# Editing a nanobody against Cas2

The target is the CRISPR-associated endoribonuclease Cas2 from a Thermoprotei archaeon.

Target sequence: MLYLIIYDITEDKIRYRISQIIMDWGGERIQYSAFKIELEPEELNNLLLKLKTIIGHTRGRITAVPICAKDLEKIITLINNYNLPRKDIIL

Starting nanobody, numbered sequentially along the chain: DVQLVESGGGLVHPGGSLRLSCAASGRTSSIKIVGWFRQAPGKDREFVAAIRQSSGYTYYADSVQGRFTISRDNDKNSVYLQMNSLKPEDTAVYYCAALVGGGPPKREESYDYWGRGTQVTVSS

Co-folded model of the target and the binder:
């Protein structure tokens, strides 16, 4: 199943670790703090458990939105003088 | 138990193509992801590509994106790696691997079963 994973994490080091883990799990970045990822539901649960451990007690939130392939094709993106990081850069 | 057998390796000139095959047998219904890894002499084994069996969703290392294509034939319990525009830096032993237990598709530690490998050599 496809998911959009969206997060708002205030601490830079934790935010970077979150993004690296999501990419290890096969996530594709669509915005600085947003990814699409293909996972089975049990795999999503395991990923979120790992992310929760990394976040610990820091301020932040993570939202996982299931999306079917049909609706994923309908996503509209407006880009204005904006480039994604080519790869994660060590901060 | 799952058994994986790679084939299709060989010697090719730069710019050439090869197609690797991975035939799975045993408890193949338990396989969630089939992946390809490669190891050049003196280097760590690195991720190349993977395909999720349930959906056909594909994963690629940046270094092979656009040149390699992973595909599957569920009727034959086989996964293929089409390698185009081959470069000398693609020279390695290529391993097929099966992920059953879960985990990140791009990490070799996630894979439970491994083939013996097939040599790919790209040279003038």
């Amino acid at each position: 199943m496809l998911y959009l994973i969206i997060y708002d994490i205030t601490e830079d080091k934790i935010r970077y670790r979150i993004s690296q883990i999501i990419m290890d799990w096969g996530g594709e970045r669509i915005q600085y703090s947003a990814f699409k990822i293909e996972l089975e539901p049990e795999e999503l649960n395991n990923l979120l458990l790992k992310l929760k451990t990394i976040i610990g007690h820091t301020r932040g939130r993570i939202t996982a939105v299931p999306i079917c392939a049909k609706d994923l094709e309908k996503i509209i993106t407006l880009i204005n003088n904006y480039n994604l990081p080519r790869k994660d850069i060590i901060l | 138990d799952v058994q994986l057998v790679e084939s299709g390796g060989g010697l090719v000139h730069p710019g050439g193509s090869l197609r690797l095959s991975c035939a799975a047998s045993g408890r193949t219904s338990s396989i969630k992801i089939v992946g390809w890894f490669r190891q050049a002499p003196g280097k760590d084994r690195e991720f190349v590509a993977a395909i999720r069996q349930s959906s056909g969703y594909t994963y690629y290392a940046d270094s092979v994106q656009g040149r390699f294509t992973i595909s599957r034939d569920n009727d034959k319990n086989s996964v293929y790696l089409q390698m185009n525009s081959l470069k000398p830096e693609d020279t390695a032993v290529y391993y097929c691997a099966a992920l059953v237990g879960g985990g990140p598709p791009k990490r070799e530690e996630s894979y439970d079963y491994w083939g013996r490998g097939t040599q790919v050599t790209v040279s003038s």

Every structure here is a computed model, and every binding outcome is a prediction drawn from those models, not a measurement.

## Trial 1: R52Q/P104A

The binder's R52, in CDR2, becomes a neutral glutamine, and P104, in CDR3, becomes alanine. The starting design has no reliable placement on Cas2, so neither old residue has known partners. The paired edit is predicted to hurt binding. The variant's placement is also uncertain, and the two effects cannot be separated.

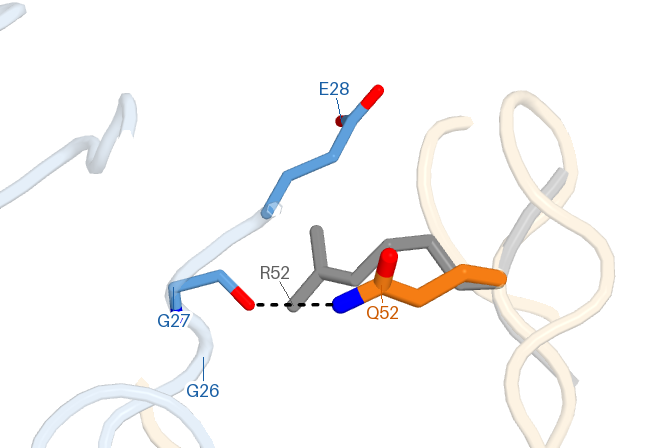
R52Q near target G26, G27 and E28, with the old binder overlaid on the new pose, the old side chain gray, the new one orange and target residues blue. Only one of the repeated predictions is pictured each time, with dashes for its possible hydrogen bonds; the text goes by what most predictions agree on, which may be fewer bonds.

## Trial 2: R52L

Leucine replaces the same CDR2 arginine, exchanging a positive charge for a branched hydrocarbon. The variant's predicted affinity for the target decreases. No dependable contacts explain the loss, and the starting design stays.

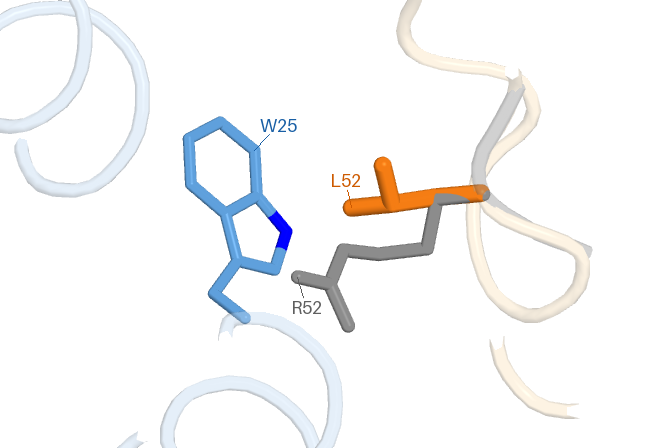
R52L near target W25, with the old binder overlaid on the new pose.

## Trial 3: K32N

In the binder's CDR1, a lysine with no established partner becomes a shorter, uncharged asparagine. The computed verdict on K32N is essentially unchanged binding. The complex remains ill defined, and the edit is not kept.

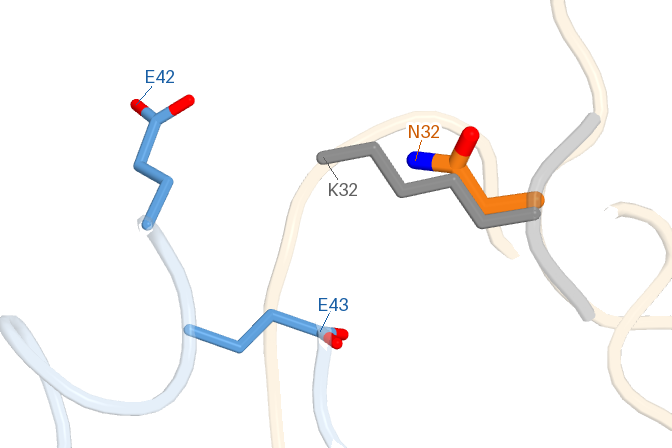
K32N with target E42 and E43.

## Trial 4: R52Y

The binder's R52 becomes tyrosine, which is large and can donate a hydrogen bond but carries no charge. In the prediction, the change seems to hurt. Bulk alone may be a poor substitute for arginine, although the model is too uncertain to show why.

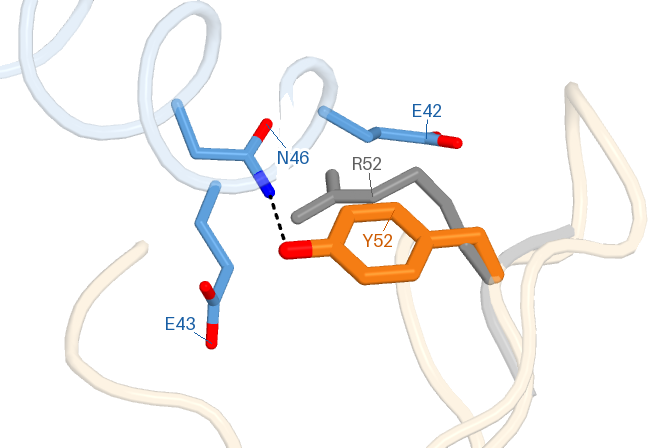
R52Y near target E42, E43 and N46, with the old binder overlaid on the new pose.

## Trial 5: Y57F

This edit removes the hydroxyl from Y57, another CDR2 residue whose partners are unresolved. Y57F is expected to weaken binding relative to the starting design. The hydroxyl may be useful, but no hydrogen bond can be assigned to it.

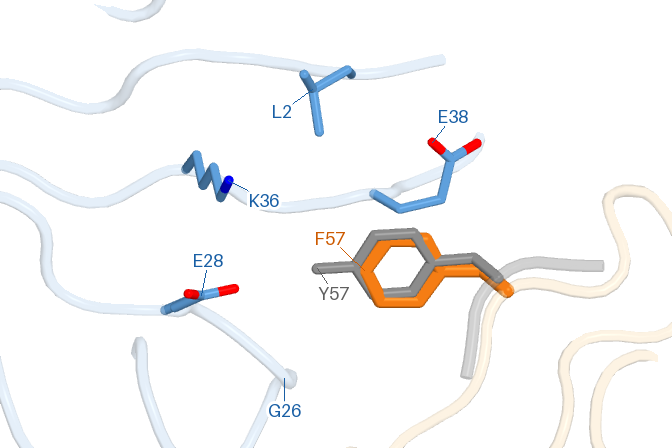
Y57F with target L2, G26, E28, K36 and E38.

## Trial 6: Y57T

Threonine gives binder position 57 a hydroxyl on a small side chain with no ring. The variant's modeled grip on the target is about as tight as before. The ring seems dispensable in this poorly defined complex, but the edit offers no gain and is dropped.

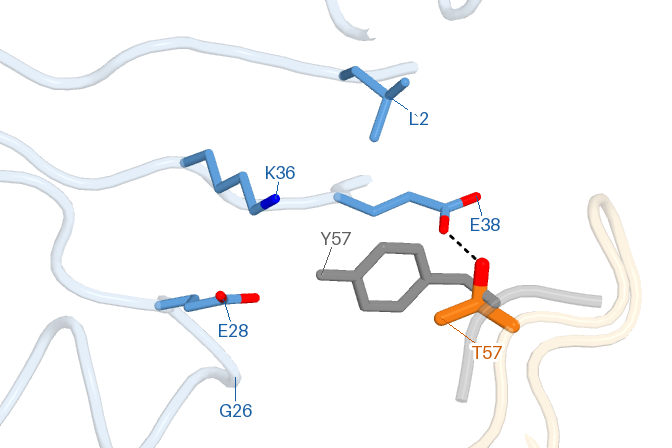
Y57T with target L2, G26, E28, K36 and E38.

## Trial 7: R52L/R107K

Two binder arginines without assignable contacts change together, to leucine in CDR2 and lysine in CDR3. The combination appears to hurt predicted binding. The placement remains doubtful, though the result agrees with that of R52L alone.

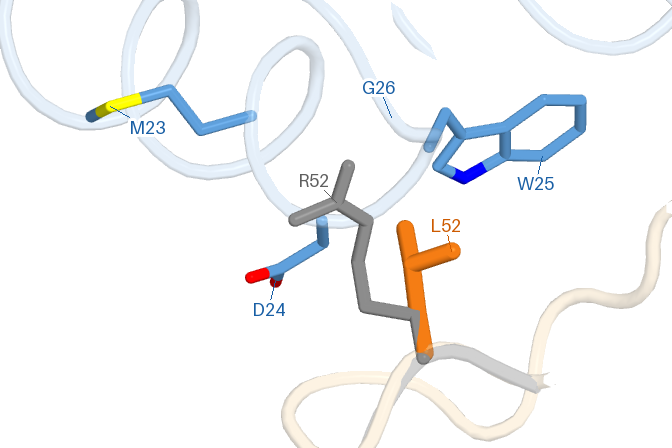
R52L near target M23, D24, W25 and G26, with the old binder overlaid on the new pose.

## Trial 8: Y57N

The binder's aromatic Y57 gives way to a small polar amide. Computed affinity falls. Threonine is similar in size and is tolerated, so lost bulk is an insufficient explanation, and the uncertain model supplies no other.

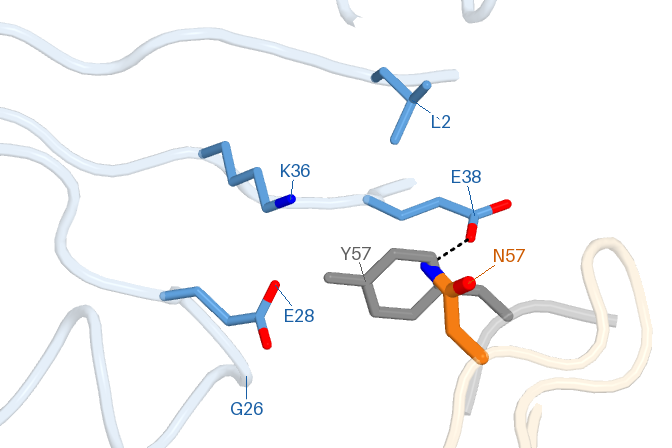
Y57N with target L2, G26, E28, K36 and E38.

## Trial 9: R107K

The CDR3 edit R107K now comes alone, preserving the positive charge. The predicted verdict is about the same binding, again without a settled placement. This points to R52L as the likely cause of the loss in trial 7. The starting design remains the best design so far.

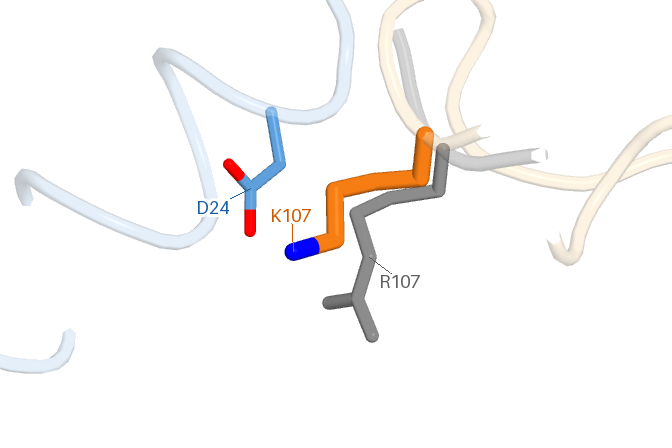
R107K with target D24.

## Trial 10: Y57F/R107Y

The binder loses the Y57 hydroxyl and trades the charge of R107 for an aromatic ring. By the model's estimate, the change hurts. No trustworthy contacts emerge, and because Y57F is unfavorable alone, the effect of R107Y is unknown.

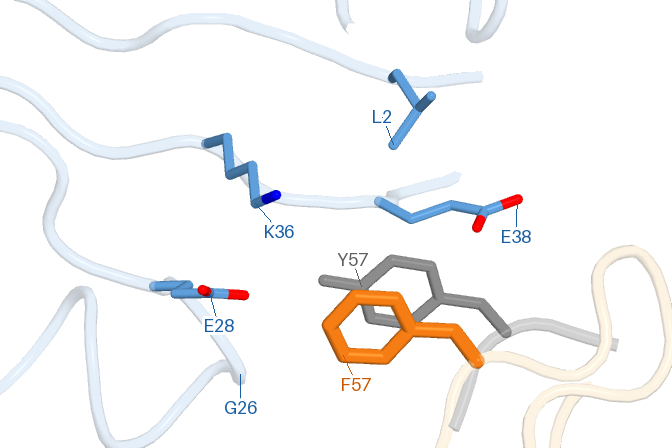
Y57F, from the paired edit, with target L2, G26, E28, K36 and E38.

## Trial 11: Y57R

A long, positively charged arginine replaces the binder's Y57, which still has no defined partners. Y57R is predicted to help binding, and the variant becomes the best design so far.

The model now places the binder well enough to read contacts. R57 forms a salt bridge with target E28 and a hydrogen bond to the backbone of target G26. Its reach and charge plausibly anchor CDR2 on this acidic part of Cas2.

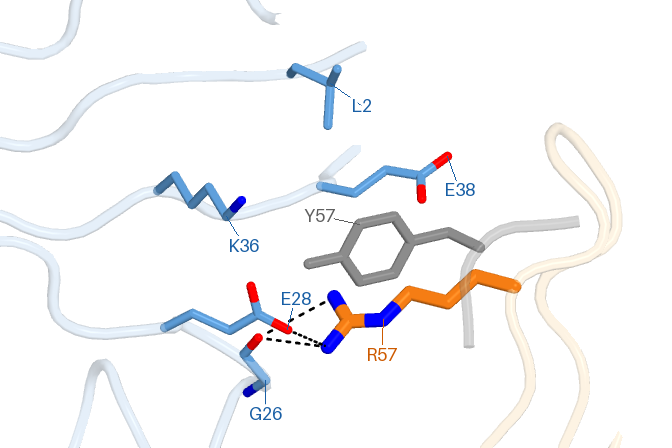
Y57R with target L2, G26, E28, K36 and E38.

## Trial 12: P105L

With R57 in place, leucine replaces P105, a CDR3 residue that rests against target W25. The variant's predicted grip is tighter than before, and the edit is carried forward.

L105 lies against target W25 and G26, and its backbone hydrogen bonds to that of target D24. The neighboring binder residue K106 gains its own backbone hydrogen bond and packing with D24, while binder Y59 settles against G26. Meanwhile, binder K32 loses its salt bridge to target E42 and its contact with E40 and E43.

Proline restricts the backbone and lacks an amide hydrogen. Leucine lifts both limits while remaining hydrophobic, which may let CDR3 fit more closely against the end of the target helix.

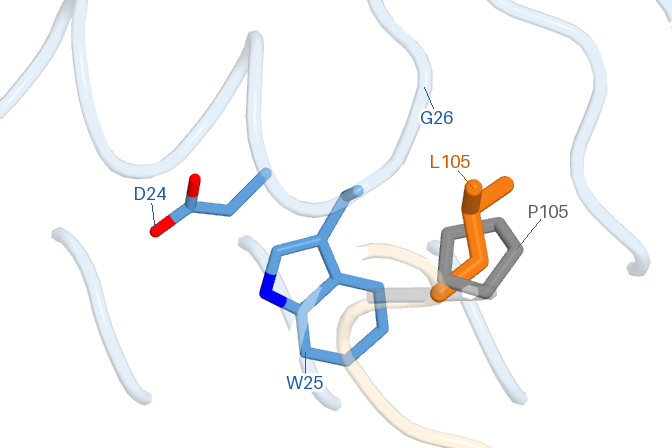
P105L with target D24, W25 and G26.

## Trial 13: S29F/R57Y

In CDR1, S29, which has no lasting contact with Cas2, becomes phenylalanine. Binder R57, which in the current model sits near the like charge of target K36, reverts to tyrosine. The computed verdict is improved binding, and both edits enter the best design so far.

Y57 nestles against target L2 and E38, whereas F29 finds no steady partner. Binder S54 gains a hydrogen bond to target E40, and binder Y59 gains one to the E38 backbone. In exchange, E38 loses packing from binder R52 and a hydrogen bond from binder S55.

Relief of charge repulsion and better packing are plausible causes, but neither edit is tested alone here, and F29 could act indirectly. The value of arginine at 57 may depend on how the rest of the binder sits.

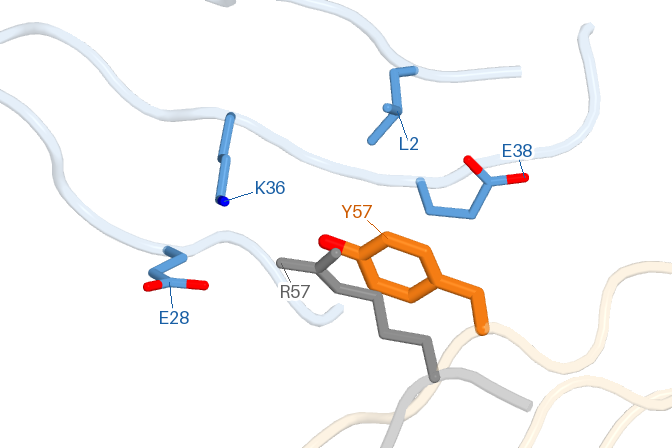
R57Y with target L2, E28, K36 and E38.

## Trial 14: L105Q

Polar glutamine replaces binder L105, which covers target W25 and G26 and shares a backbone hydrogen bond with D24. The change is predicted to hurt greatly, so leucine stays.

Q105 still touches W25 and hydrogen bonds to its backbone, but the D24 bond and G26 packing disappear. Binder R52 also loses its hydrogen bond to the backbone of target E38. A polar amide probably suits this spot poorly, shifting the binder enough to disturb CDR2 as well.

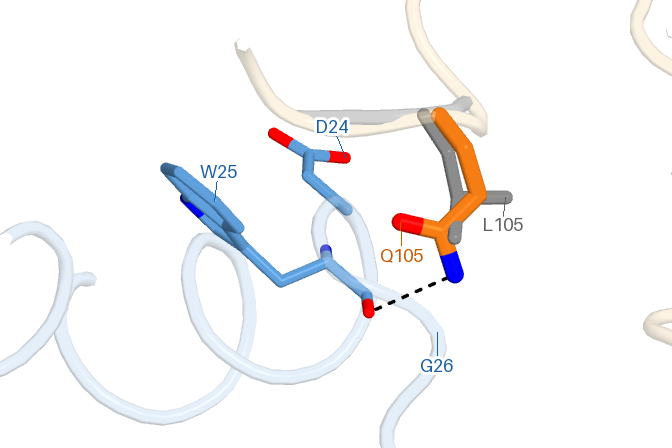
L105Q with target D24, W25 and G26.

## Trial 15: P104G

The binder's P104, whose ring sits against target D24 and W25, becomes glycine. P104G is expected to weaken binding and is not retained. G104 only grazes those residues. Removing the ring likely costs contact surface, and the added flexibility may make CDR3 harder to hold in its bound shape.

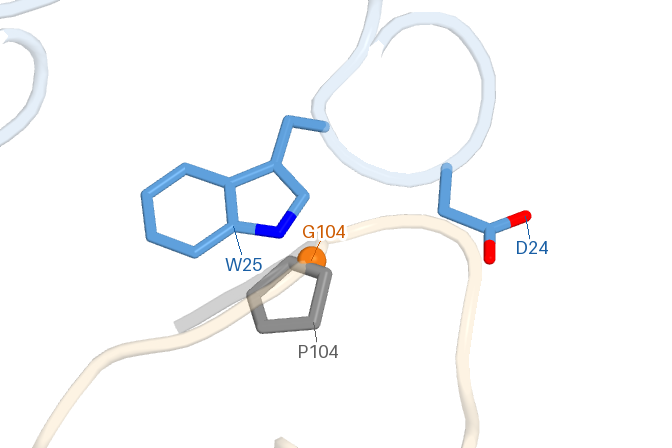
P104G with target D24 and W25.

## Trial 16: R52H

Histidine replaces binder R52, which hydrogen bonds to the backbone of target E38 and forms a salt bridge with target E43. The variant's modeled grip is far looser than before, so arginine stays.

H52 hydrogen bonds to E43, but the salt bridge and the bond to E38 are gone. Histidine is shorter and mostly neutral, and it probably cannot link the target's strand and helix as arginine does. The earlier replacements at 52 also remove the charge, and all fare worse in the predictions.

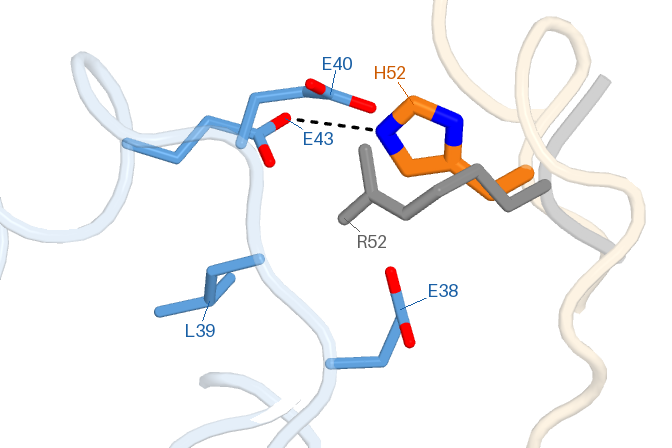
R52H with target E38, L39, E40 and E43.

## Trial 17: S54N

In CDR2, S54, which hydrogen bonds to target E40, becomes asparagine. The edit seems to matter little for predicted binding, and serine is kept. N54 also bonds to E40, suggesting that either small hydrogen bond donor can serve.

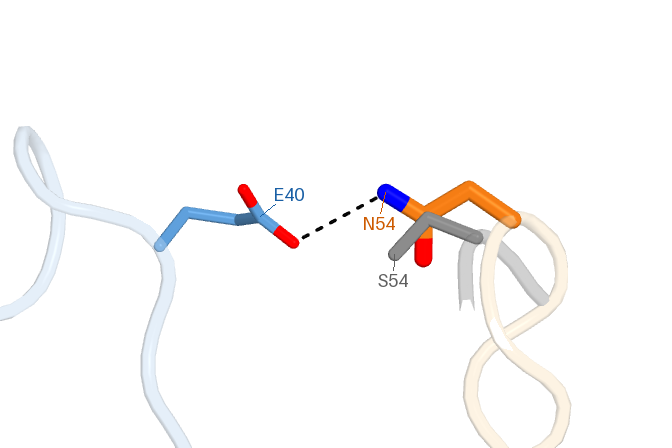
S54N with target E40.

## What the predictions favor

The best design overall comes from trial 13. It differs from the start by S29F/P105L, since position 57 has returned to tyrosine. Its predicted binding is far better, and its interface is modeled with confidence.

Final sequence: DVQLVESGGGLVHPGGSLRLSCAASGRTFSIKIVGWFRQAPGKDREFVAAIRQSSGYTYYADSVQGRFTISRDNDKNSVYLQMNSLKPEDTAVYYCAALVGGGPLKREESYDYWGRGTQVTVSS

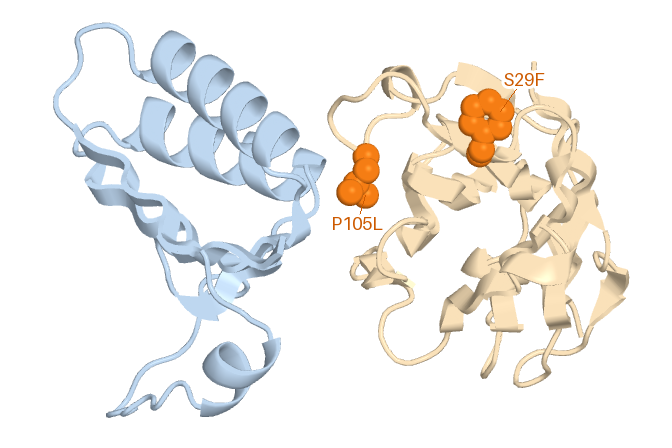
The final complex, with the target pale blue, the binder pale orange and the side chains changed by S29F/P105L as orange spheres.

In CDR3, the predictions favor nonpolar side chains against the target's D24, W25 and G26: a rigid proline at 104 and a leucine at 105. The backbones of binder L105 and K106 hydrogen bond to the D24 backbone, while K106 and R107 rest against that residue.

In CDR2, they favor arginine at 52, reaching target E43 and the E38 backbone, and a small donor such as serine or asparagine at 54 for target E40. Binder Y57 covers target L2 and E38, and binder Y59 meets G26 and the E38 backbone. F29 belongs to the best design but has no demonstrated role at the interface.

The models argue most strongly against histidine at 52 and glutamine at 105, and also against the other uncharged residues tried at 52 and glycine at 104. At 57, phenylalanine and asparagine are unfavorable in the starting design. Arginine there needs rechecking after other edits, because its positive charge can end up beside either target E28 or target K36.